User: The target is a SAM domain-containing protein from Timema.

Target sequence: MQLAPRPHLNIPQWLNILELEQYGAVFQHLQGVEDLLSFSEADIKDLGVKNSAHRARIVSSLVALRTKYDKSKIILSCYVVHLGDSQIPASVA

Starting antibody Fv: VH: QVQLQESGAELVRPGASVKLSCKASGYTSTALNSNWVKQRPGQGLEWIGNIIALLDSINYNQKFKDKATLTVDKSSNTAYIQLSSPTSEDSAVYYCTRFFSDTDYWGQGTTLTVSA VL: DIQLTQSPALMSASPGEKVTMTCSASSSVDDIYWYQQKPRSSPKPWIYLTSDLESGVPARFSGSGSGTSYSLTISSMEAEDAATYYCQQEDYPPFTFGGGTKLELK

Here is the predicted structure of the unmutated complex.
């Protein structure tokens, strides 16, 4: 399965959903949220998001969006992992 | 050891544009999150604006939007503030600050005096 | 713009006294930052995120508050604590400072 061009995720809409519009100026020149998908919590902190609750909202959203971005590629990979006889999130150690 | 070294004191004529510098040493993050703060004698602190060079993000306090221009030279790790058309109201100490590695660093301040 | 009002503007305390100063915001903020400034020196970060002490800040200092009302407390005044203290918010640009509280040794 071949992905279409990566979806553009609107920064102002994303911040509005998170109730973090105060950071609009920080991200104003990015093409979209897709440009942040590789950023860690430490990266977000260094950009000036010092409040830990704000970072938690941002990072949780980026993790979820990264998973969604990878689903079109990962759906086939998750199928291969499921052949190991366990649910992916419920795998016993 | 991380240090911010600001340029030396300046005495300028009214209207003669001036550019103050702030060089960071001791290696910094790629974000290069730089702020400038103004303090007039006997008065409080005013945030002028910041620049996050990694994201090309420049944010001004509206009060200073037509007065100050913030830039960063990434290769020399130096932040700049340029003041256009200085007046006596611009006479102040100007501090640069950098946020990185979980810490806010402050320069020693640059005194700007705009002569009559 | 969020205005920060610090009270009192000027106060004195003897060694050993408890000191409390306040920072009131014109609208709700998530956190307040505090700075200590002595004459001819740059402001020093002192308390961040309302209650967390910067490295090297003595344990006699504490910060508290929420919403529009914040405070800095010194449990037992020492001579070295005489300084001007500024609060700042960094939640809503422009990142405004309070007018300062000058603390003098009595």
């Amino acid at each position: 399965m071949q992905l279409a061009p990566r979806p553009h995720l609107n920064i102002p809409q994303w911040l509005n959903i998170l109730e973090l519009e105060q950071y609009g100026a920080v991200f104003q020149h990015l093409q979209g949220v897709e440009d942040l998908l590789s950023f860690s919590e430490a990266d977000i902190k260094d950009l000036g998001v010092k409040n830990s609750a704000h970072r938690a909202r941002i990072v949780s959203s980026l993790v979820a969006l990264r998973t969604k971005y990878d689903k079109s590629k990962i759906i086939l990979s998750c199928y291969v992992v499921h052949l190991g006889d366990s649910q992916i999130p419920a795998s016993v150690a | 050891q991380v240090q911010l070294q600001e340029s030396g004191a300046e005495l300028v004529r009214p209207g003669a544009s001036v550019k103050l510098s702030c060089k960071a040493s001791g290696y910094t993050s790629t974000a290069l999150n730089s702020n400038w703060v103004k303090q007039r004698p006997g008065q409080g602190l005013e945030w002028i604006g910041n620049i996050i060079a990694l994201l090309d993000s420049i944010n001004y306090n509206q009060k200073f939007k037509d007065k100050a221009t913030l830039t960063v030279d990434k290769s020399s790790n130096t932040a700049y503030i340029q003041l256009s058309s200085p007046t006596s109201e611009d006479s102040a100490v100007y501090y640069c600050t950098r946020f990185f590695s979980d810490t806010d660093y402050w320069g020693q301040g640059t005194t700007l005096t705009v002569s009559a | 713009d969020i205005q920060l009002t610090q009270s009192p503007a000027l106060m004195s305390a003897s060694p050993g006294e408890k000191v409390t100063m306040t920072c009131s915001a014109s609208s709700s903020v998530d956190d307040i930052y505090w700075y200590q400034q002595k004459p001819r020196s740059s402001p020093k970060p002192w308390i961040y995120l309302t209650s967390d002490l910067e490295s090297g800040v003595p344990a006699r200092f504490s910060g508290s508050g929420s919403g529009t009302s914040y405070s800095l407390t010194i449990s037992s005044m020492e001579a070295e604590d005489a300084a001007t203290y500024y609060c700042q918010q960094e939640d809503y640009p422009p990142f405004t400072f309070g007018g300062g509280t000058k603390l003098e040794l009595k």

Reply: All structures and binding outcomes here are computed predictions, not measurements.

User: Numbering each chain sequentially, with VH or VL marking antibody residues, take VH Asn33Phe + VH Asp104Tyr + VL Asp31Val. These positions hydrogen-bond to the target's Leu47 backbone, form a salt bridge with Lys50, and hydrogen-bond to Asn51, respectively. Would I regret ordering it, binding-wise?

Reply: Probably; predicted binding gets much worse, and no reliable pose emerges. The replacements likely cannot supply the polar pairing this stretch of target needs. The starting design stays the baseline.

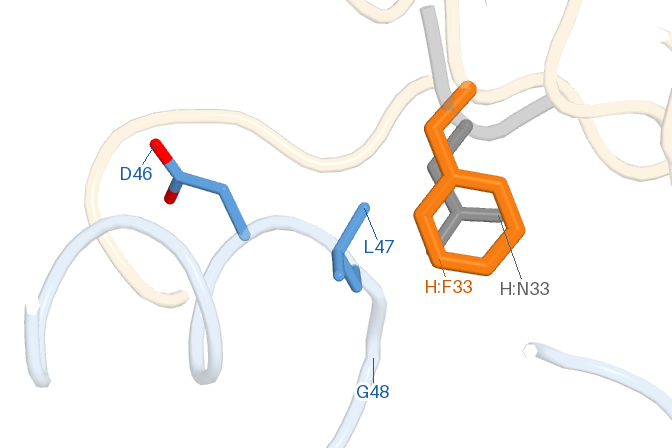
VH Asn33Phe overlaid on the baseline pose near Asp46, Leu47 and Gly48, with the old side chain gray, the new orange and target residues blue. Dashes in these pictures mark polar contacts in a single prediction; the text goes by what most predictions agree on, which may be fewer bonds.

User: In CDR-H2, VH Leu55 packs against the target's Val26, Phe27, Phe39 and Leu47, the VH Ile58 backbone bonds to Gln28, and VH Asn59 rests on Ala25. How would VH Leu55Arg + Ile58Leu + Asn59Ala change the interaction?

Reply: It is predicted to weaken it greatly, leaving the placement uncertain. Putting a charge into that hydrophobic patch is a plausible cause, though it isn't tested alone.

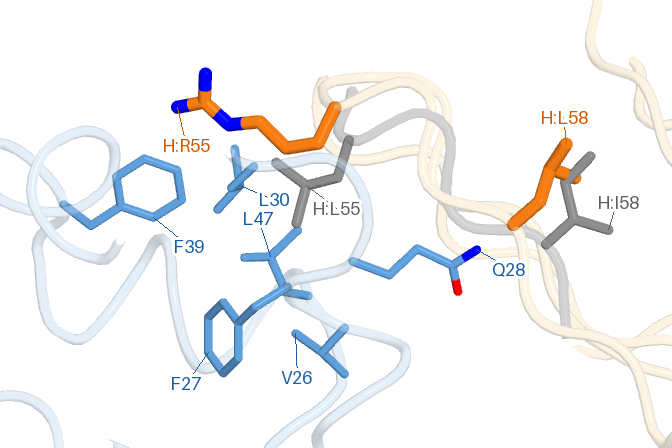
VH Leu55Arg and Ile58Leu near target Val26, Phe27, Gln28, Phe39 and Leu47.

User: VH Ile52 contacts the target's Val26 and Leu47, VH Phe99 lies against Lys45 and Lys50, and VL Asp91 grazes Gln22 and His54. State how VH Ile52Tyr + VH Phe99Leu + VL Asp91Lys alters the interaction.

Reply: The modelled interaction is sharply diminished, with no dependable pose. Tyrosine may crowd the hydrophobic patch, while leucine lacks the flat ring that suits lysine side chains.

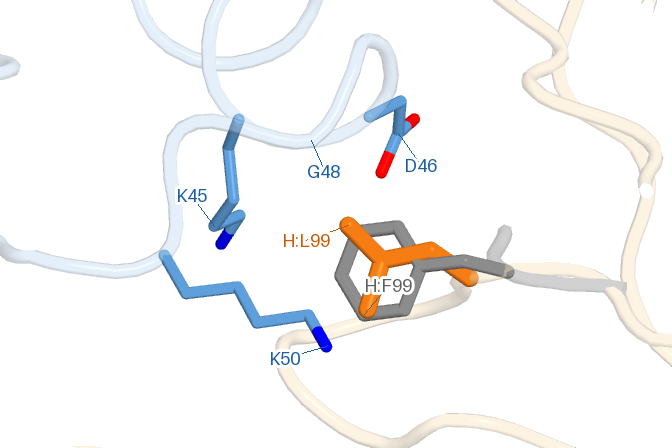
VH Phe99Leu near target Lys45, Asp46, Gly48 and Lys50.

User: VH Ser29 and Ser101 brush the target's Asp46, while VL Asp30 sits against His54 and hydrogen-bonds to it. Would VH Ser29Tyr + VH Ser101Gly + VL Asp30Trp be a stronger or weaker candidate?

Reply: Much weaker, the predictions suggest, and its position on the target is unresolved. Large rings may not fit where small polar residues sat, and glycine may loosen CDR-H3.

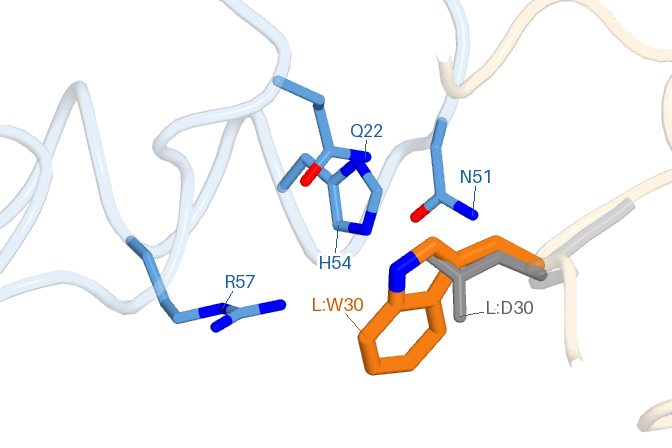
VL Asp30Trp overlaid on the baseline pose near target Gln22, Asn51, His54 and Arg57.

User: VH Ala31 packs against the target's Asp46, VH Leu54 against Phe39, and VH Phe100 just reaches Asp46. Is VH Ala31Ser + Leu54Arg + Phe100Tyr something I'd regret ordering?

Reply: No, it improves predicted binding and becomes the baseline. VH Ser31 stays against Asp46, and VH Tyr100 makes no lasting contact. VH Arg54 keeps the Phe39 contact and adds a salt bridge to Asp43. Its long chain and charged tip suit an aromatic beside an acid, which may explain the gain, although the substitutions come together.

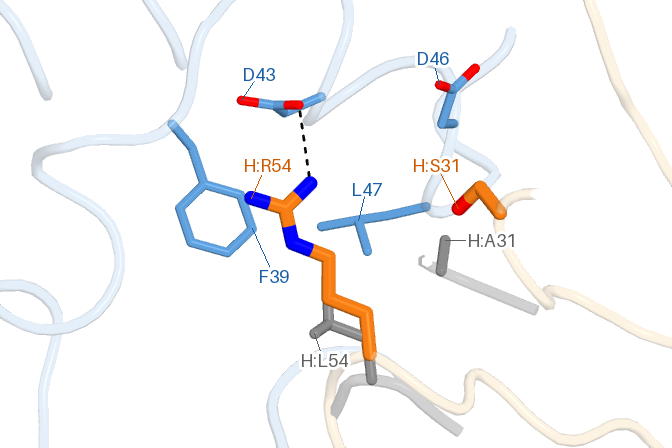
VH Ala31Ser and Leu54Arg near target Phe39, Asp43, Asp46 and Leu47.

User: VL Tyr92 in CDR-L3 leans on the target's Gln22; VH Ser34 and VL Phe95 have no steady contact. How would VH Ser34Thr + VL Tyr92Trp + VL Phe95Tyr change the interaction?

Reply: It is expected to strengthen it, so this is the new baseline. VL Trp92 covers Glu21 as well as Gln22, and VH Ser31 now also packs against Leu47. The broader ring plausibly fits that target loop better, though the other substitutions, still off the target, could help indirectly.

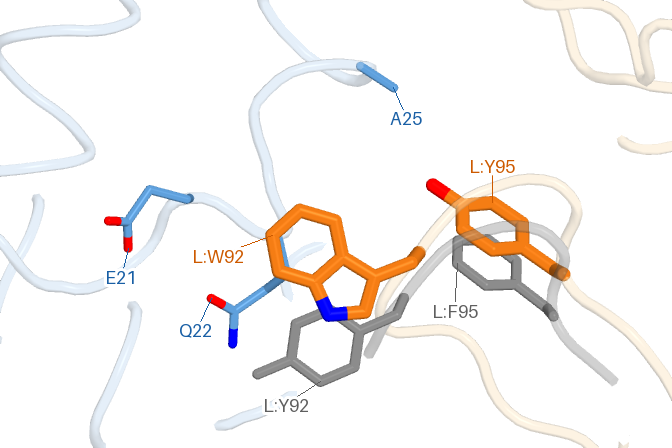
VL Tyr92Trp and Phe95Tyr near target Glu21, Gln22 and Ala25.

User: VH Asp56 skims the target's His29, VH Phe99 lies against Lys45 and Lys50, and VL Asp30 now hydrogen-bonds to Gln22. State how VH Asp56Thr + VH Phe99Asp + VL Asp30Thr alters the interaction.

Reply: It is greatly diminished in the prediction. Both threonines keep the old contacts, and VH Leu55 gains Leu30. VH Asp99 touches Gly48 and forms a salt bridge with Lys50, but no longer packs against either lysine. An extra charge pair seemingly cannot replace the ring.

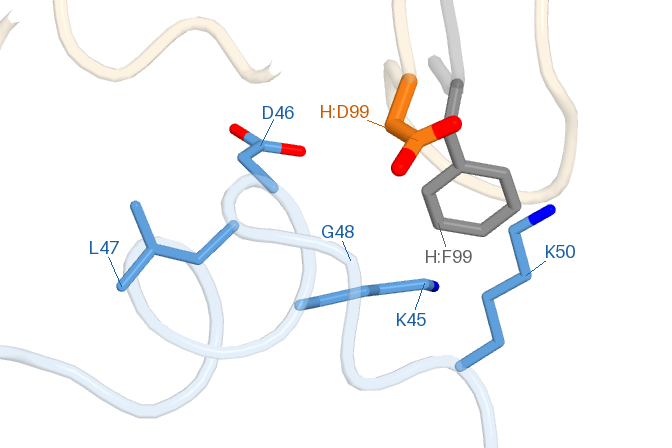
VH Phe99Asp near target Lys45, Gly48 and Lys50.

User: In this baseline, VH Ile52 contacts the target's Val26, while VL Asp31 and Pro93 lightly touch Asn51 and Ala25, respectively. Would VH Ile52Tyr + VL Asp31Tyr + VL Pro93Trp be stronger or weaker?

Reply: Far weaker, by prediction, with no trustworthy pose. Every replacement is bulkier, so crowding is plausible. Tyrosine at VH 52 again accompanies a loss, but never alone.

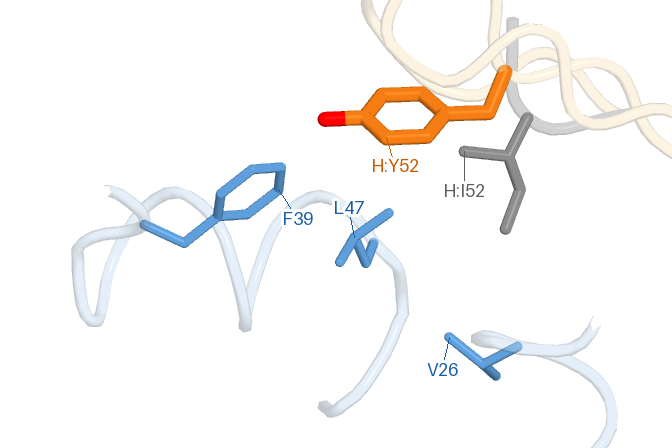
VH Ile52Tyr near target Val26, Phe39 and Leu47.

User: VH Arg54 engages the target's Phe39 and Asp43, and VH Ser57 grazes Ala25, Val26 and His29. VH Asn59 packs on Ala25 and hydrogen-bonds to its backbone and to Gln28. Would I regret VH Arg54Asn + Ser57Gly + Asn59Leu?

Reply: Probably; computed binding falls steeply. VH Asn54 only brushes Leu47, VH Gly57 only brushes His29, and VH Leu59 keeps the Ala25 packing without hydrogen bonds. VH Ser31 also loses Leu47. Stripping polar anchors from CDR-H2 is the likely cost.

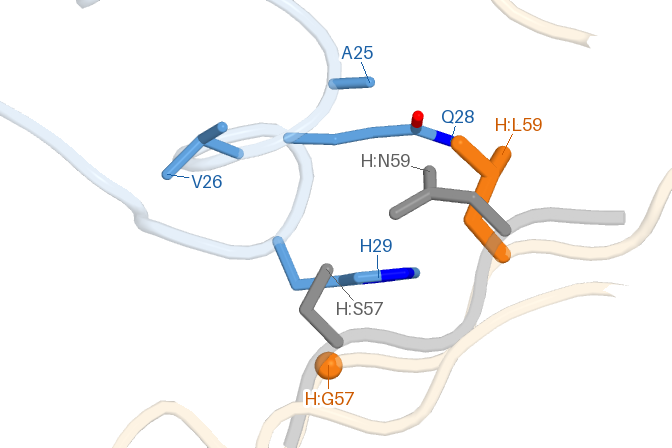
VH Asn59Leu and Ser57Gly near target Ala25, Val26, Gln28 and His29.

User: VH Arg54 pairs with the target's Asp43, VH Ser57 sits by Val26, and VL Asp91 just reaches Gln22. How would VH Arg54Glu + VH Ser57Arg + VL Asp91Gly change the interaction?

Reply: It would weaken it severely in the prediction, and no convincing complex results. Glutamate would face a like charge at Asp43, and arginine may be too long for the serine's place.

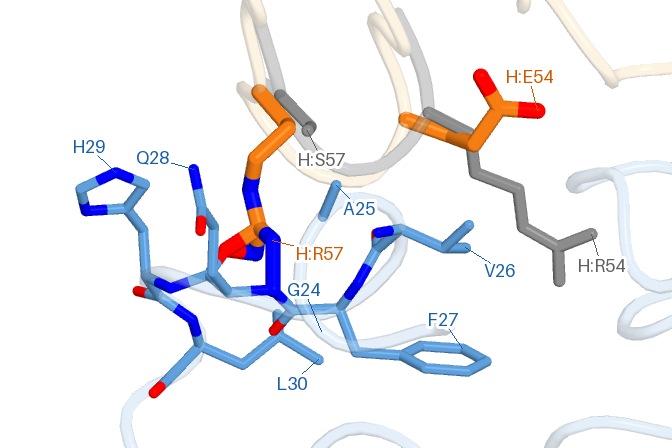
VH Ser57Arg and Arg54Glu, with target residues Gly24 through Leu30.

User: VH Ser31 hydrogen-bonds to the target's Asp46 backbone and packs against Asp46 and Leu47. VH Arg54 forms a salt bridge with Asp43, and VL Glu90 with Lys50. State how VH Ser31Arg + VH Arg54Thr + VL Glu90Ala alters the interaction.

Reply: Predicted binding is heavily diminished, and the pose is uncertain. Neither threonine nor alanine can keep a salt bridge, and arginine may overfill the serine's site despite the nearby acids.

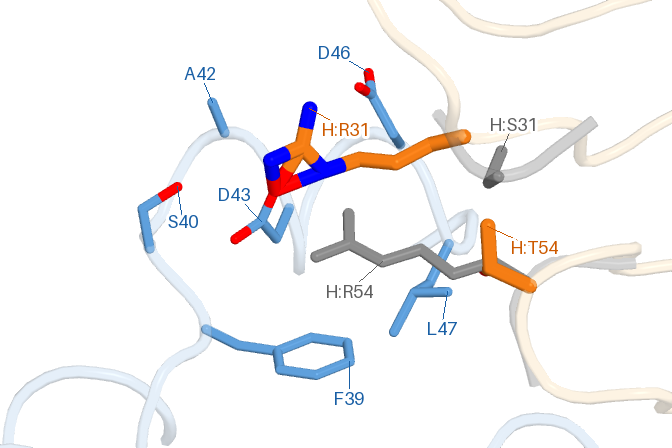
VH Ser31Arg and Arg54Thr near target Phe39, Asp43, Asp46 and Leu47.

User: VH Thr30 has no steady contact, VH Leu55 nestles against the target's Phe27, Phe39 and Leu47, and VL Trp92 covers Glu21 and Gln22. Would VH Thr30Asn + VH Leu55Phe + VL Trp92Lys be stronger or weaker?

Reply: Weaker, the modelling suggests. VH Asn30 stays clear of the target, VH Phe55 trades Phe27 for Leu30, and VH Ser57 gains packing on His29. VL Lys92 holds no contact, even with Glu21 nearby, so losing the ring may matter most.

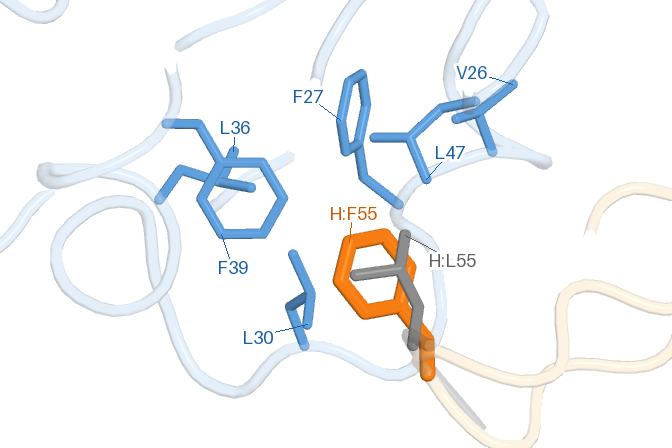
VH Leu55Phe near target Phe27, Leu30, Phe39 and Leu47.

User: VH Asp56 skims the target's His29, and VL Pro93 skims Ala25; VL Ile32 and Asp52 make no lasting contact. Is VH Asp56Gly + VL Ile32Val + VL Asp52Asn + VL Pro93Val one I'd regret?

Reply: No, predicted binding improves, and it becomes the baseline. The VH Gly56 backbone hydrogen-bonds to His29, and VL Val93 packs against Ala25; the other two remain off the target. Glycine may let CDR-H2 bend closer, while valine offers a compact hydrophobic contact. Their shares can't be separated.

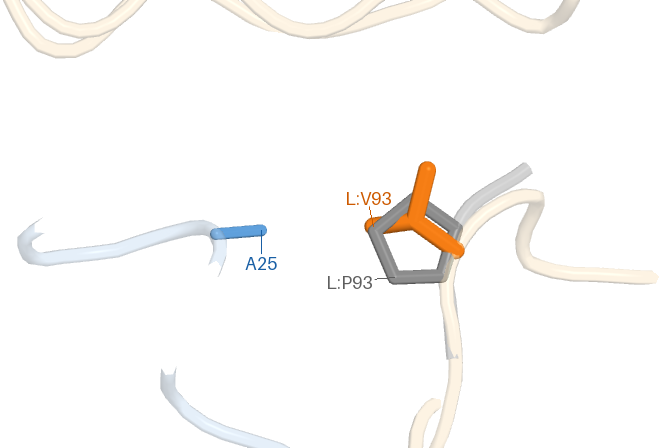
VL Pro93Val beside target Ala25.

User: VH Phe99 lies against the target's Lys45 and Lys50, and VH Asp102 pairs with Lys45. VL Leu49 contacts Asn51, and VL Val93 contacts Ala25. How would VH Phe99Met + VH Asp102Gly + VL Leu49Gln + VL Val93Ala change the interaction?

Reply: It is predicted to weaken it greatly, despite new contacts. VH Met99 packs against Asp46 and Lys50, the VH Ser101 and Gly102 backbones bond to Asp46, and VL Gln49 keeps Asn51 while hydrogen-bonding to Ser52. VH Leu55 adds Leu30, and VL Glu90 packs on Lys50. However, both substituted CDR-H3 positions release Lys45, VL Ala93 only grazes Ala25, and VH Ser31 loses Leu47. Those losses apparently outweigh the gains.

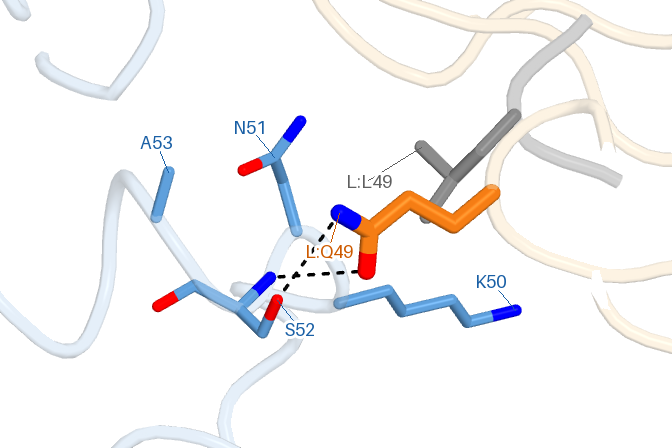
VL Leu49Gln near target Lys50, Asn51, Ser52 and Ala53.

User: VH Ser31 hydrogen-bonds to the target's Asp46 and packs against it and Leu47. VH Asp104 pairs with Lys50, and VL Asp91 brushes Gln22. State how VH Ser31Trp + VH Asp104Trp + VL Asp91His alters the interaction.

Reply: The computed interaction is drastically diminished, with no reliable placement. Tryptophan probably crowds the serine's site and cannot replace the salt bridge to Lys50.

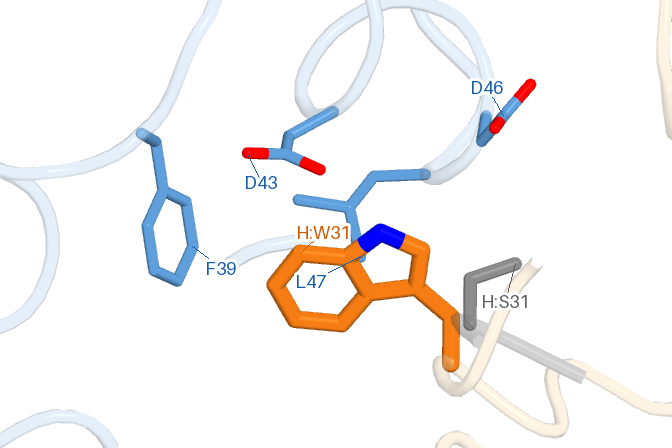
VH Ser31Trp near target Phe39, Asp43, Asp46 and Leu47.

User: Which design is best overall, and what does this target want?

Reply: The best combines VH Ala31Ser + Ser34Thr + Leu54Arg + Asp56Gly + Phe100Tyr with VL Ile32Val + Asp52Asn + Tyr92Trp + Pro93Val + Phe95Tyr. It is predicted to bind far better than the start, with moderate confidence in its interface.

Final sequences: VH: QVQLQESGAELVRPGASVKLSCKASGYTSTSLNTNWVKQRPGQGLEWIGNIIARLGSINYNQKFKDKATLTVDKSSNTAYIQLSSPTSEDSAVYYCTRFYSDTDYWGQGTTLTVSA VL: DIQLTQSPALMSASPGEKVTMTCSASSSVDDVYWYQQKPRSSPKPWIYLTSNLESGVPARFSGSGSGTSYSLTISSMEAEDAATYYCQQEDWVPYTFGGGTKLELK

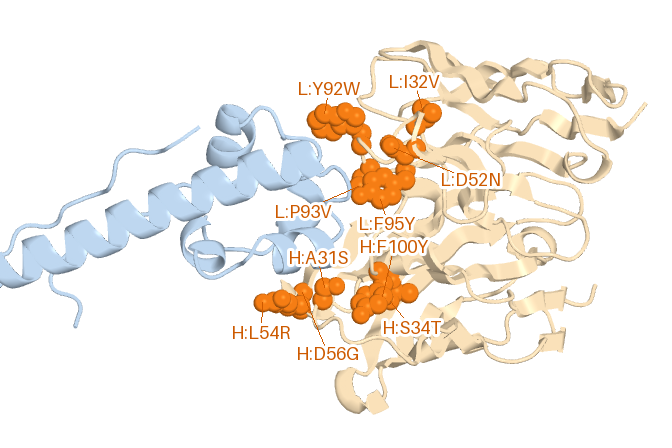
The whole final complex, with the target pale blue, the binder pale orange and side chains differing from the start as orange spheres.

The predictions favor aliphatic residues at VH 52 and 55 against the target's hydrophobic patch of Val26, Phe27, Phe39 and Leu47, with VH Arg54 reaching Asp43 at its edge. They favor small or polar residues along the target's backbone: VH Ser31 and Asn33 at Asp46 and Leu47, and VH Gly56, Ser57 and Asn59 along Ala25 to His29.

The target's Lys45 and Lys50 appear to want both a ring, VH Phe99, and acids, VH Asp102, VH Asp104 and VL Glu90. VL Trp92 suits Glu21 and Gln22, and VL Val93 suits Ala25.

The predictions argue against bulk at VH 31, 52 or 57, charge at VH 55, and giving up those rings or salt bridges. Because substitutions always come in groups, each preference is an inference.